# Lecture notes: redesigning a minibinder against a DUF3168 domain-containing protein

The target is a DUF3168 domain-containing protein from *Streptomyces*.

Target sequence: MRIPPAPPRPPDQTSPAEKAAISAQAAVREVALPMEEALSDADHAVVISLVAALPLVGGFPPRAPLVQVAQSAASPDDVAGVRPIKPLSRWHQEVRWAVDSMTSGRSAVPADVLSGGVSDGLEALVAAIEQRLGVVRIAAEIDLSHDGAYSAAWRKDFLLVTWSHVAVLALTVDD

Starting binder sequence: RKKLYRLYQLLSFLKTVKKSIDPEERKYQKSIAKKWAKSIFDDEDELDEIEDIVDNIDDISDEEIDEFYRRIRDRR

Modelled complex:
Amino acid sequence: MRIPPAPPRPPDQTSPAEKAAISAQAAVREVALPMEEALSDADHAVVISLVAALPLVGGFPPRAPLVQVAQSAASPDDVAGVRPIKPLSRWHQEVRWAVDSMTSGRSAVPADVLSGGVSDGLEALVAAIEQRLGVVRIAAEIDLSHDGAYSAAWRKDFLLVTWSHVAVLALTVDD
Amino acid sequence: RKKLYRLYQLLSFLKTVKKSIDPEERKYQKSIAKKWAKSIFDDEDELDEIEDIVDNIDDISDEEIDEFYRRIRDRR
């Protein structure tokens, strides 16, 4: 008795590097939810997300994947182009300062918003990224160009390069 | 309020949920997506719509996810 071959539904074709990227995005999403809740209010919507990660071949990013990753990081409505802005020597600290800045200018911020819970979240965020993608070797703040009259009221995007991946951590506040 | 960026990020996450093969990871990821949807949508009909997408994510194409985004964007 001959059984006809099953239709080709390939087994999992996701590479180990792509699996690491998916795992990092999910882990960052989990860590970010309580941080977003603590930092948001009725007038300010905070998003913290690892919006893109692509495998690298070799240890240094080629130009095209950087543009591709940055374009993946933005809303489809917002991006016209990408420019790097600022290399970062201590990216953990720059991210911490950026997160601290997300509540800037608000008339009232509860005293405990910026204390233990957000600080613990920042450490978990770094761990979620580096445990899955590797230690960040090159970091930069990047400028995502847009052609709309309106984008997020505040954003900072961090390009993070490890030995195996290039990724973007996006921080936004809408009001 | 600009909920469209939060929605775009949620829908991008759902595309990664479709790729997950571990049943426990998928179940967890779906629960995260539903919590996230509740922070985006006030309207019960829209919330039901997105929760149906999450529950049936294995049967929904990336193109159908993109069509949902465009419907919400265009409703204003």

The structures here are computed models, and every reported effect on binding comes from a computed interface score, not an experiment.

## Tyrosine in place of Gln9, alanine in place of Glu25

The first variant changed Gln9 on the binder's helix 1 and Glu25 on helix 2. The starting design had no reliably modelled placement on the target, so the earlier contacts of both residues were unknown.

Modeling suggested that, upon these two changes, the binder lost affinity for the target. The variant had no dependable placement either, so the contacts offered no explanation. The starting design remained the running best.

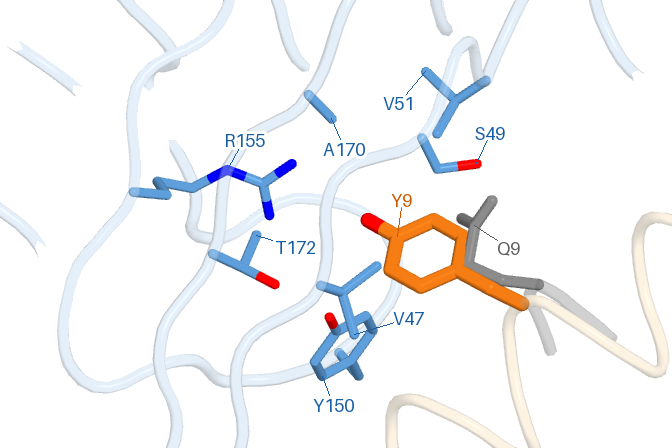
Close-up of tyrosine in place of binder Gln9, with the old side chain in gray, the new one in orange, and target residues including Val47, Ser49 and Tyr150 in blue. In every panel, a dashed line is a polar contact in that particular model; some don't hold up in repeat predictions, and the text doesn't count them.

## Alanine in place of Ser20, glutamine in place of Ser39

Ser20 sat in a loop and Ser39 on helix 2 of the binder. What either had touched was still unknown.

The double variant's engagement with the target likely intensified, and it became the running best. Now the model settled on a placement. Ala20 made slight contact with the target's Ile22, while the side chain of Gln39 hydrogen-bonded to the backbone of the target's Leu33 and packed against that residue. Glutamine is longer than serine, which may have helped it reach, but the two changes were not separated.

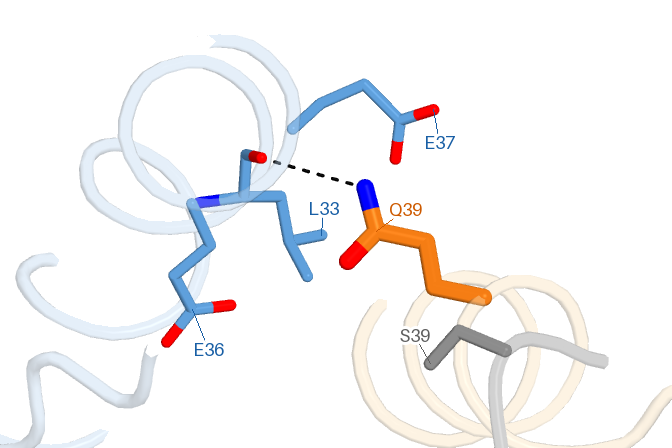
Close-up of glutamine in place of binder Ser39, with target residues Leu33, Glu36 and Glu37.

## Tyrosine in place of Lys19, histidine in place of Tyr28, isoleucine in place of Tyr69

In the running best, the backbone of Lys19, on helix 1, hydrogen-bonded to the target's Thr14. Tyr28, on helix 2, packed against Ala26 and Glu30 on a target helix and hydrogen-bonded to Glu30. Tyr69, on helix 4, had no steady contact with the target.

Once this triple variant was considered, binding was expected to decrease greatly relative to the running best, which stayed in place. The model no longer placed the binder reliably. With three changes made together, the loss could not be assigned to any one of them.

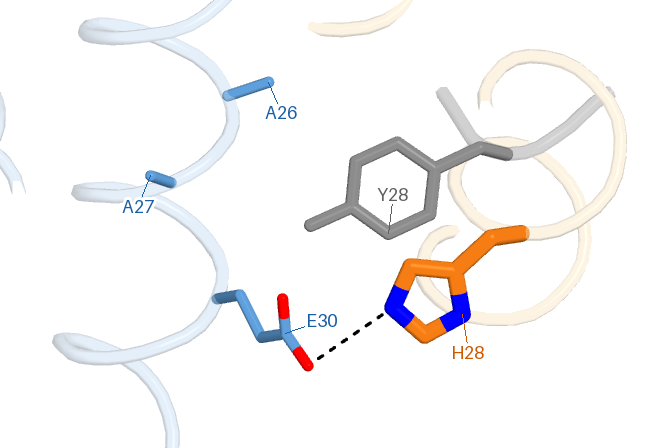
Close-up of histidine in place of binder Tyr28, with target residues Ala26, Ala27 and Glu30.

## Asparagine in place of Lys19

This variant changed Lys19 alone. Its recorded contact was the backbone hydrogen bond to the target's Thr14.

Asparagine here was expected to weaken binding severely, and the running best was kept. No trustworthy placement emerged. The contacts did not explain the size of the loss, since a backbone bond does not directly depend on the side chain. Asparagine is, however, shorter than lysine and uncharged.

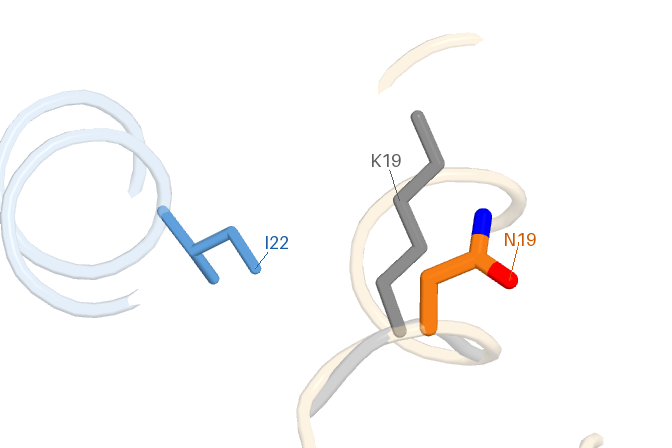
Close-up of asparagine in place of binder Lys19, the variant laid onto the earlier design's pose, with target residue Ile22.

## Tyrosine in place of Lys19

The same lysine was changed again, this time to a large aromatic residue, with Tyr28 and Tyr69 left alone.

Modeling suggested that, upon this change, the binder lost a great deal of affinity for the target. The running best held, and the variant's placement was again unresolved. Tyrosine at position 19 was therefore enough by itself to produce a large predicted loss, although the triple variant's other changes may still have mattered.

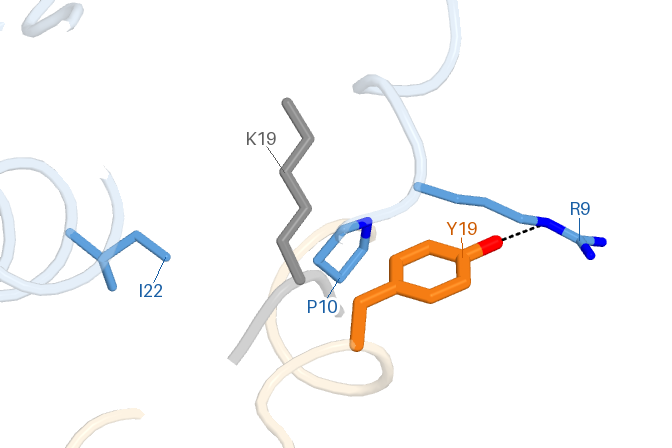
Close-up of tyrosine in place of binder Lys19, with target residues Arg9, Pro10 and Ile22.

## Methionine in place of Tyr5

Tyr5, on helix 1, packed against three target residues: Val47 and Thr172 on strands, and Tyr150 in a loop.

The variant's engagement with the target likely faded sharply, and the running best did not change. No new contacts could be read, because the model lost its firm placement. Methionine is also nonpolar and fairly large, so greasiness alone was probably not sufficient; the aromatic ring or hydroxyl of tyrosine may have mattered.

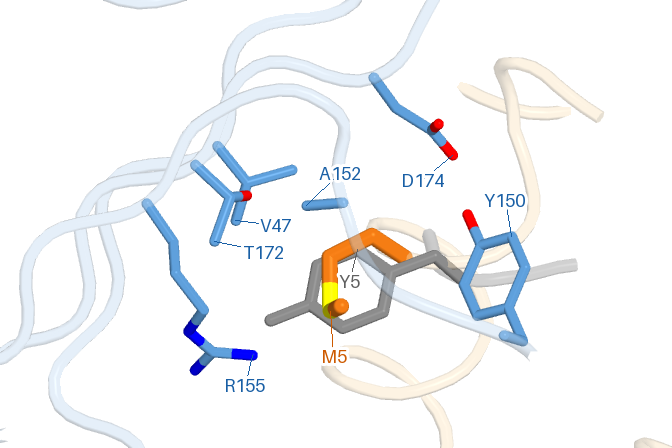
Close-up of methionine in place of binder Tyr5, with target residues including Val47, Tyr150 and Thr172.

## Tyrosine in place of Gln9, valine in place of Glu25, aspartate in place of Trp36

Gln9 lightly touched the target's strand residues Val47, Ser49 and Val51. Glu25 made similarly slight contact with Ser23 and Ala26. Trp36, on helix 2, packed against Arg29 and Leu33 on a target helix.

Once this variant was considered, binding was expected to fall far below that of the running best, which was retained. The placement dissolved. Aspartate is small and charged, so it seems a poor replacement for a large ring beside leucine, but the trial did not isolate that change.

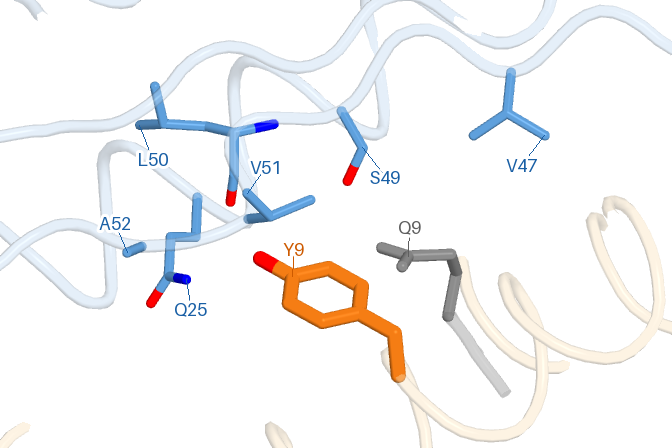
Close-up of tyrosine in place of binder Gln9, the variant laid onto the earlier design's pose, with target residues including Val47, Ser49 and Val51.

## Glutamate in place of Lys19

Lys19 still had its backbone hydrogen bond to the target's Thr14. This change reversed the side chain's charge.

Glutamate was expected to weaken binding strongly, and the running best stood. Once more, the model gave no dependable placement. Asparagine, tyrosine and glutamate differ widely, but all lack lysine's long, positively charged chain. That shared loss may be the cause, though the recorded contact does not show why.

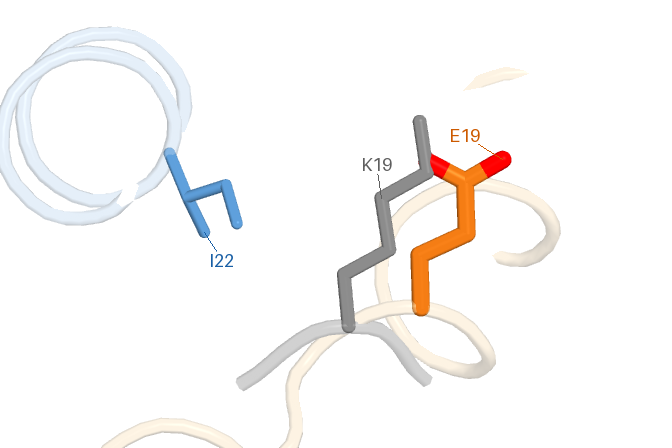
Close-up of glutamate in place of binder Lys19, with target residue Ile22.

## Arginine in place of Lys35

Lys35, on helix 2, packed against the target's Leu33.

Modeling suggested that, upon this change, the binder gained affinity for the target, and the variant became the running best. Arg35 kept the packing on Leu33 and added a salt bridge with the target's Glu30. Both side chains are positively charged, but only arginine was modelled making this pairing, which plausibly accounts for the gain.

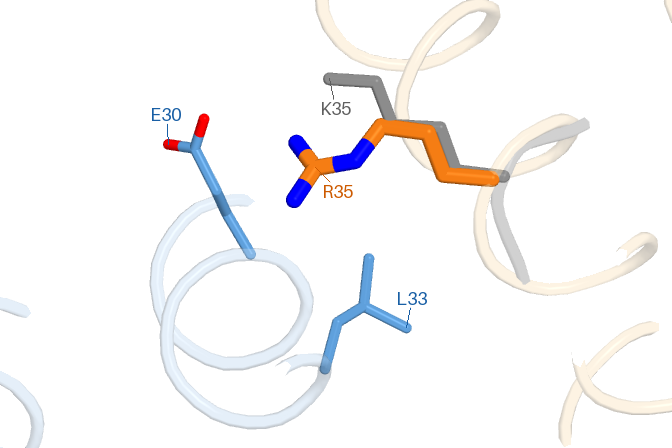
Close-up of arginine in place of binder Lys35, with target residues Glu30 and Leu33.

## Glutamine in place of Tyr28, lysine in place of Glu64

Tyr28 packed against the target's Ala26 and Glu30 and hydrogen-bonded to Glu30. Glu64, on helix 4, had no steady contact with the target.

The double variant's engagement with the target likely faded severely, so neither change was carried forward. Its placement was not resolved. Glutamine can hydrogen-bond but has no ring to pack, which may have contributed. The change at position 64 remained a possible contributor too.

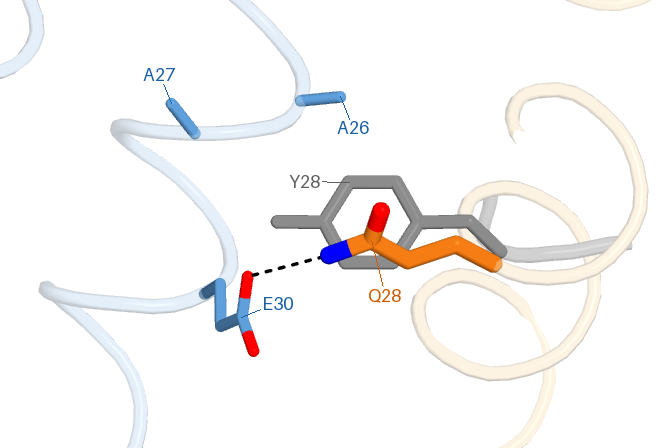
Close-up of glutamine in place of binder Tyr28, with target residues Ala26, Ala27 and Glu30.

## Lysine in place of Tyr28, phenylalanine in place of Gln29

Tyr28 had the same contacts as before, and its neighbor Gln29 packed against the target's Ala26.

Once this variant was considered, binding was expected to drop far below the running best, which was kept. The model found no firm placement. Lysine's positive charge might have been expected to suit Glu30, but any such attraction did not rescue the variant. Perhaps it could not replace tyrosine's ring, though phenylalanine at position 29 may also have done harm.

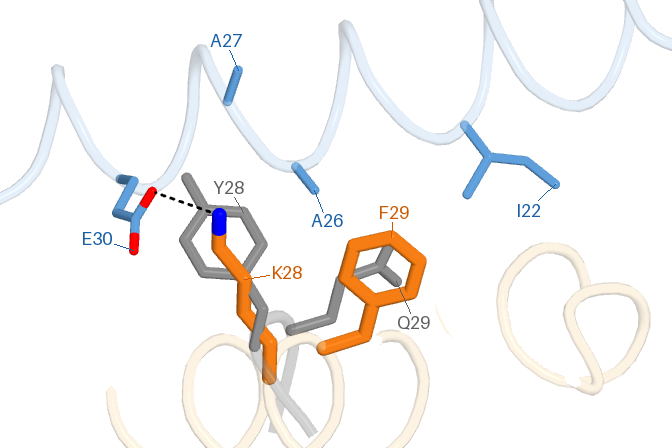
Close-up of lysine in place of binder Tyr28 and phenylalanine in place of Gln29, with target residues including Ile22, Ala26 and Glu30.

## Glutamate in place of Phe13

Phe13, on helix 1, packed against Ala26 and Arg29 on a target helix.

This single change was expected to weaken binding greatly, and the running best was unchanged. The variant's placement was lost. Glutamate exchanges a nonpolar ring for a charged chain, probably costing the packing on Ala26. Opposite charge near the target's Arg29 was evidently not enough to compensate in the model.

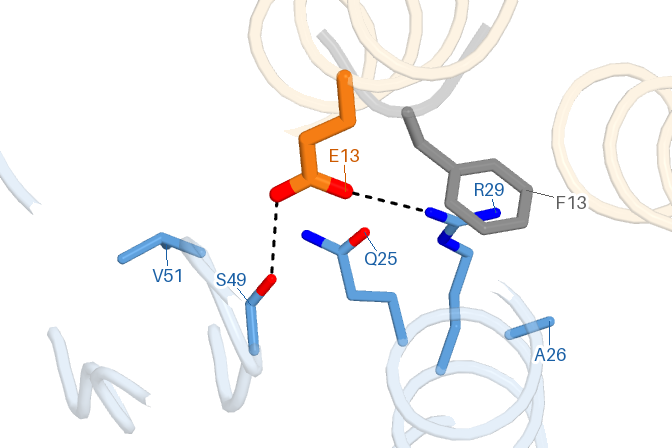
Close-up of glutamate in place of binder Phe13, with target residues including Ala26 and Arg29.

## Phenylalanine in place of Trp36

Trp36 packed against the target's Arg29 and Leu33. This change exchanged one aromatic residue for a smaller one.

Modeling suggested that, upon this change, the binder gained a great deal of affinity for the target; the variant became the running best. Phe36 kept both contacts. Elsewhere, Gln9 now packed on Val47 and hydrogen-bonded to Ser49, while Ile32 lost its packing on Ala26. The smaller ring may have allowed a better overall fit.

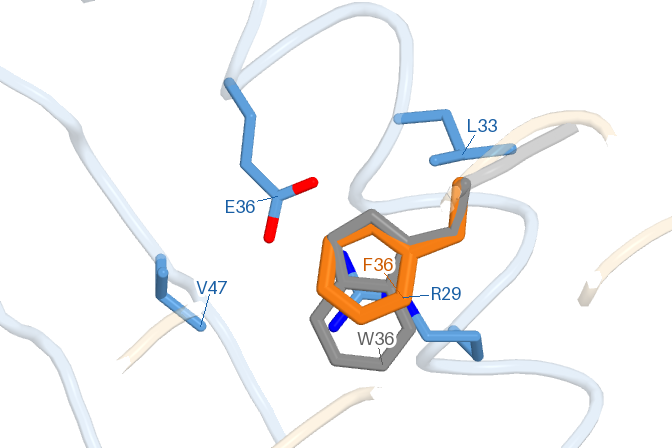
Close-up of phenylalanine in place of binder Trp36, with target residues including Arg29 and Leu33.

## Serine in place of Arg1, methionine in place of Gln29, phenylalanine in place of Tyr69

Arg1, in a loop, made slight contact with the target's Asp175. Gln29 packed against Ala26, and Tyr69 had no steady contact with the target.

The triple variant's engagement with the target likely intensified, and all three changes were carried forward. Ser1 hydrogen-bonded to the target's Asp174, Met29 packed on both Ile22 and Ala26, and Phe69 still made no steady contact. Methionine's nonpolar chain suits those two neighbors, but the credit cannot be divided. There were losses as well: the binder's Ile21 no longer packed on the target's Asp12, and its Asp58 gave up a salt bridge with the target's Arg9. The binder's Arg26 also moved away from that like-charged arginine.

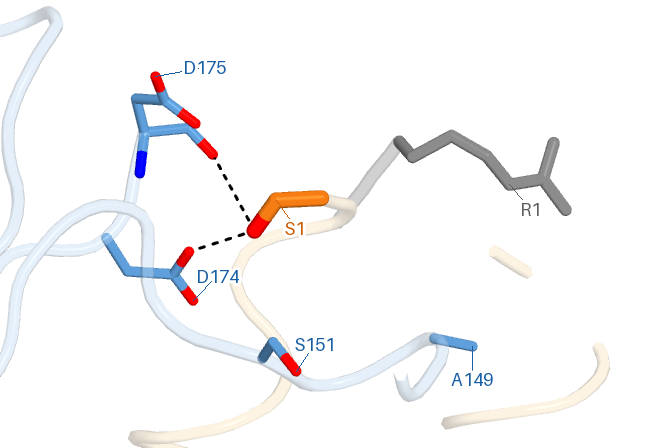
Close-up of serine in place of binder Arg1, the old binder laid onto the new pose, with target residues including Asp174 and Asp175.

## Leucine in place of Lys18, alanine in place of Phe36, tryptophan in place of Glu67

Lys18, on helix 1, and Glu67, on helix 4, had no steady contact with the target. Phe36 packed against Arg29 and Leu33.

Once this variant was considered, binding was expected to decrease greatly relative to the running best, which remained. No reliable placement survived. Alanine is too small to replace the packing of a phenylalanine ring, a likely but unisolated part of the loss.

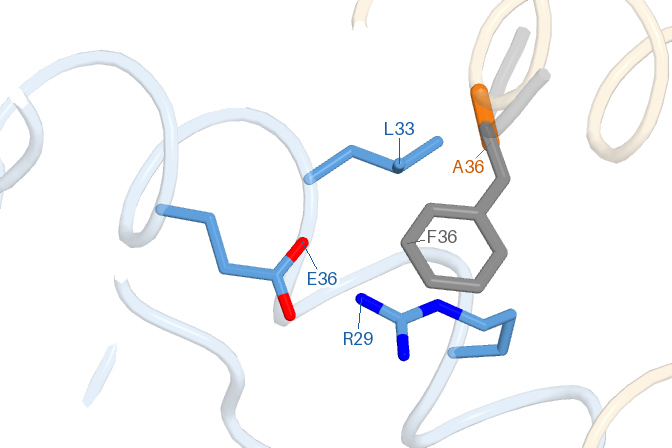
Close-up of alanine in place of binder Phe36, the variant laid onto the earlier design's pose, with target residues Arg29, Leu33 and Glu36.

## Alanine in place of Tyr8

Tyr8, on helix 1, packed against the target's loop residues Pro76 and Tyr150.

Alanine was expected to leave binding about as it was, and the running best was kept. Ala8 had no steady contact, but the binder's Ile21 now packed on the target's Asp12. That gain may have offset the lost ring packing.

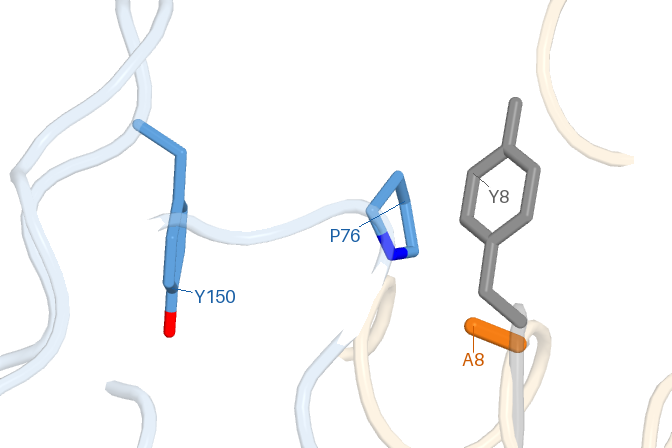
Close-up of alanine in place of binder Tyr8, with target residues Pro76 and Tyr150.

## Tyrosine in place of Gln39

The side chain of Gln39 hydrogen-bonded to the backbone of the target's Leu33 and packed on that residue.

Modeling suggested that, upon this change, the binder roughly retained its affinity for the target, and the running best was not replaced. Tyr39 packed on Leu33, Glu36, Glu37 and Ser40, and hydrogen-bonded to Ser40 and to the backbone of Val46. However, Gln39's bond to Leu33 was gone, as was Lys19's packing on Ile22. Those losses may have balanced the new contacts.

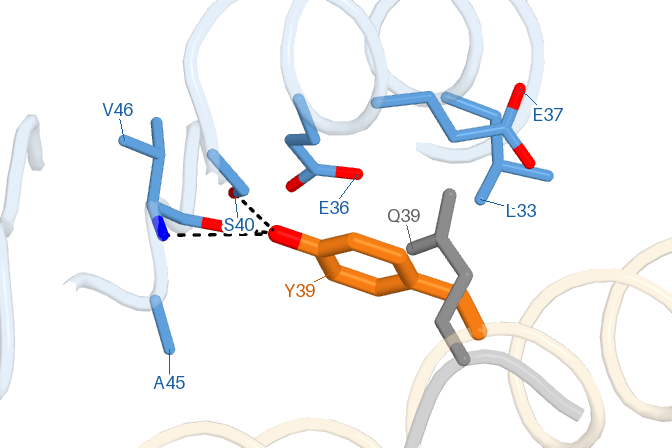
Close-up of tyrosine in place of binder Gln39, with target residues including Leu33, Glu36, Ser40 and Val46.

## The final design

The overall best was the variant with Ser1, Met29 and Phe69, which also carried Ala20, Arg35, Phe36 and Gln39 from earlier rounds. Its binding was predicted to be far stronger than that of the starting design.

Final binder sequence: SKKLYRLYQLLSFLKTVKKAIDPEERKYMKSIAKRFAKQIFDDEDELDEIEDIVDNIDDISDEEIDEFFRRIRDRR

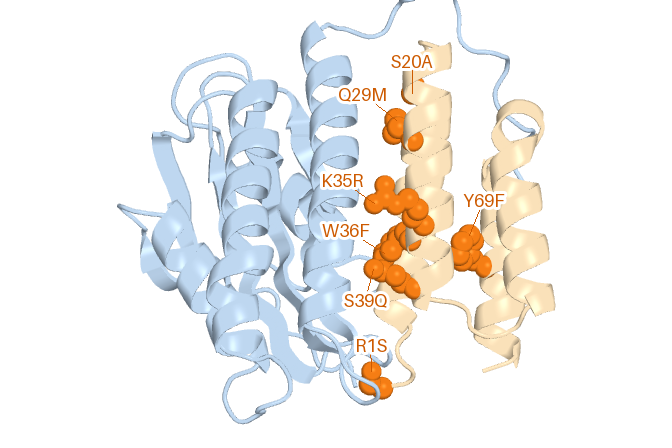
The whole final complex, with the target in pale blue, the binder in pale orange, and the side chains that differ from the start as orange spheres.

## What this target wants from a binder

The predictions favor two binder helices carrying most of the interface. On helix 1, position 5 favored tyrosine against Val47 and Thr172, and position 13 favored phenylalanine against Ala26 and Arg29. Methionine at the first and glutamate at the second were each predicted to be very costly. Lysine was strongly favored at position 19 over all three replacements, for reasons the contacts leave unclear. Glutamine at position 9 met Val47 and Ser49; tyrosine there appeared only in weaker variants, always alongside other changes.

On helix 2, position 36 favored a medium-sized aromatic ring. Phenylalanine clearly outdid tryptophan, while alanine and aspartate appeared only in much weaker multiple-change variants. Position 35 favored arginine, which can pair with Glu30. Tyrosine at position 28 looked valuable, since histidine, glutamine and lysine all accompanied large predicted losses, though never alone. Methionine at position 29 and glutamine at position 39 fitted well, but each arrived with other changes, and tyrosine at 39 performed about equally.

Position 8 seemed tolerant, as alanine cost little. The predictions advise against placing a negative charge at positions 13 or 19, and against judging a change by its number of contacts alone.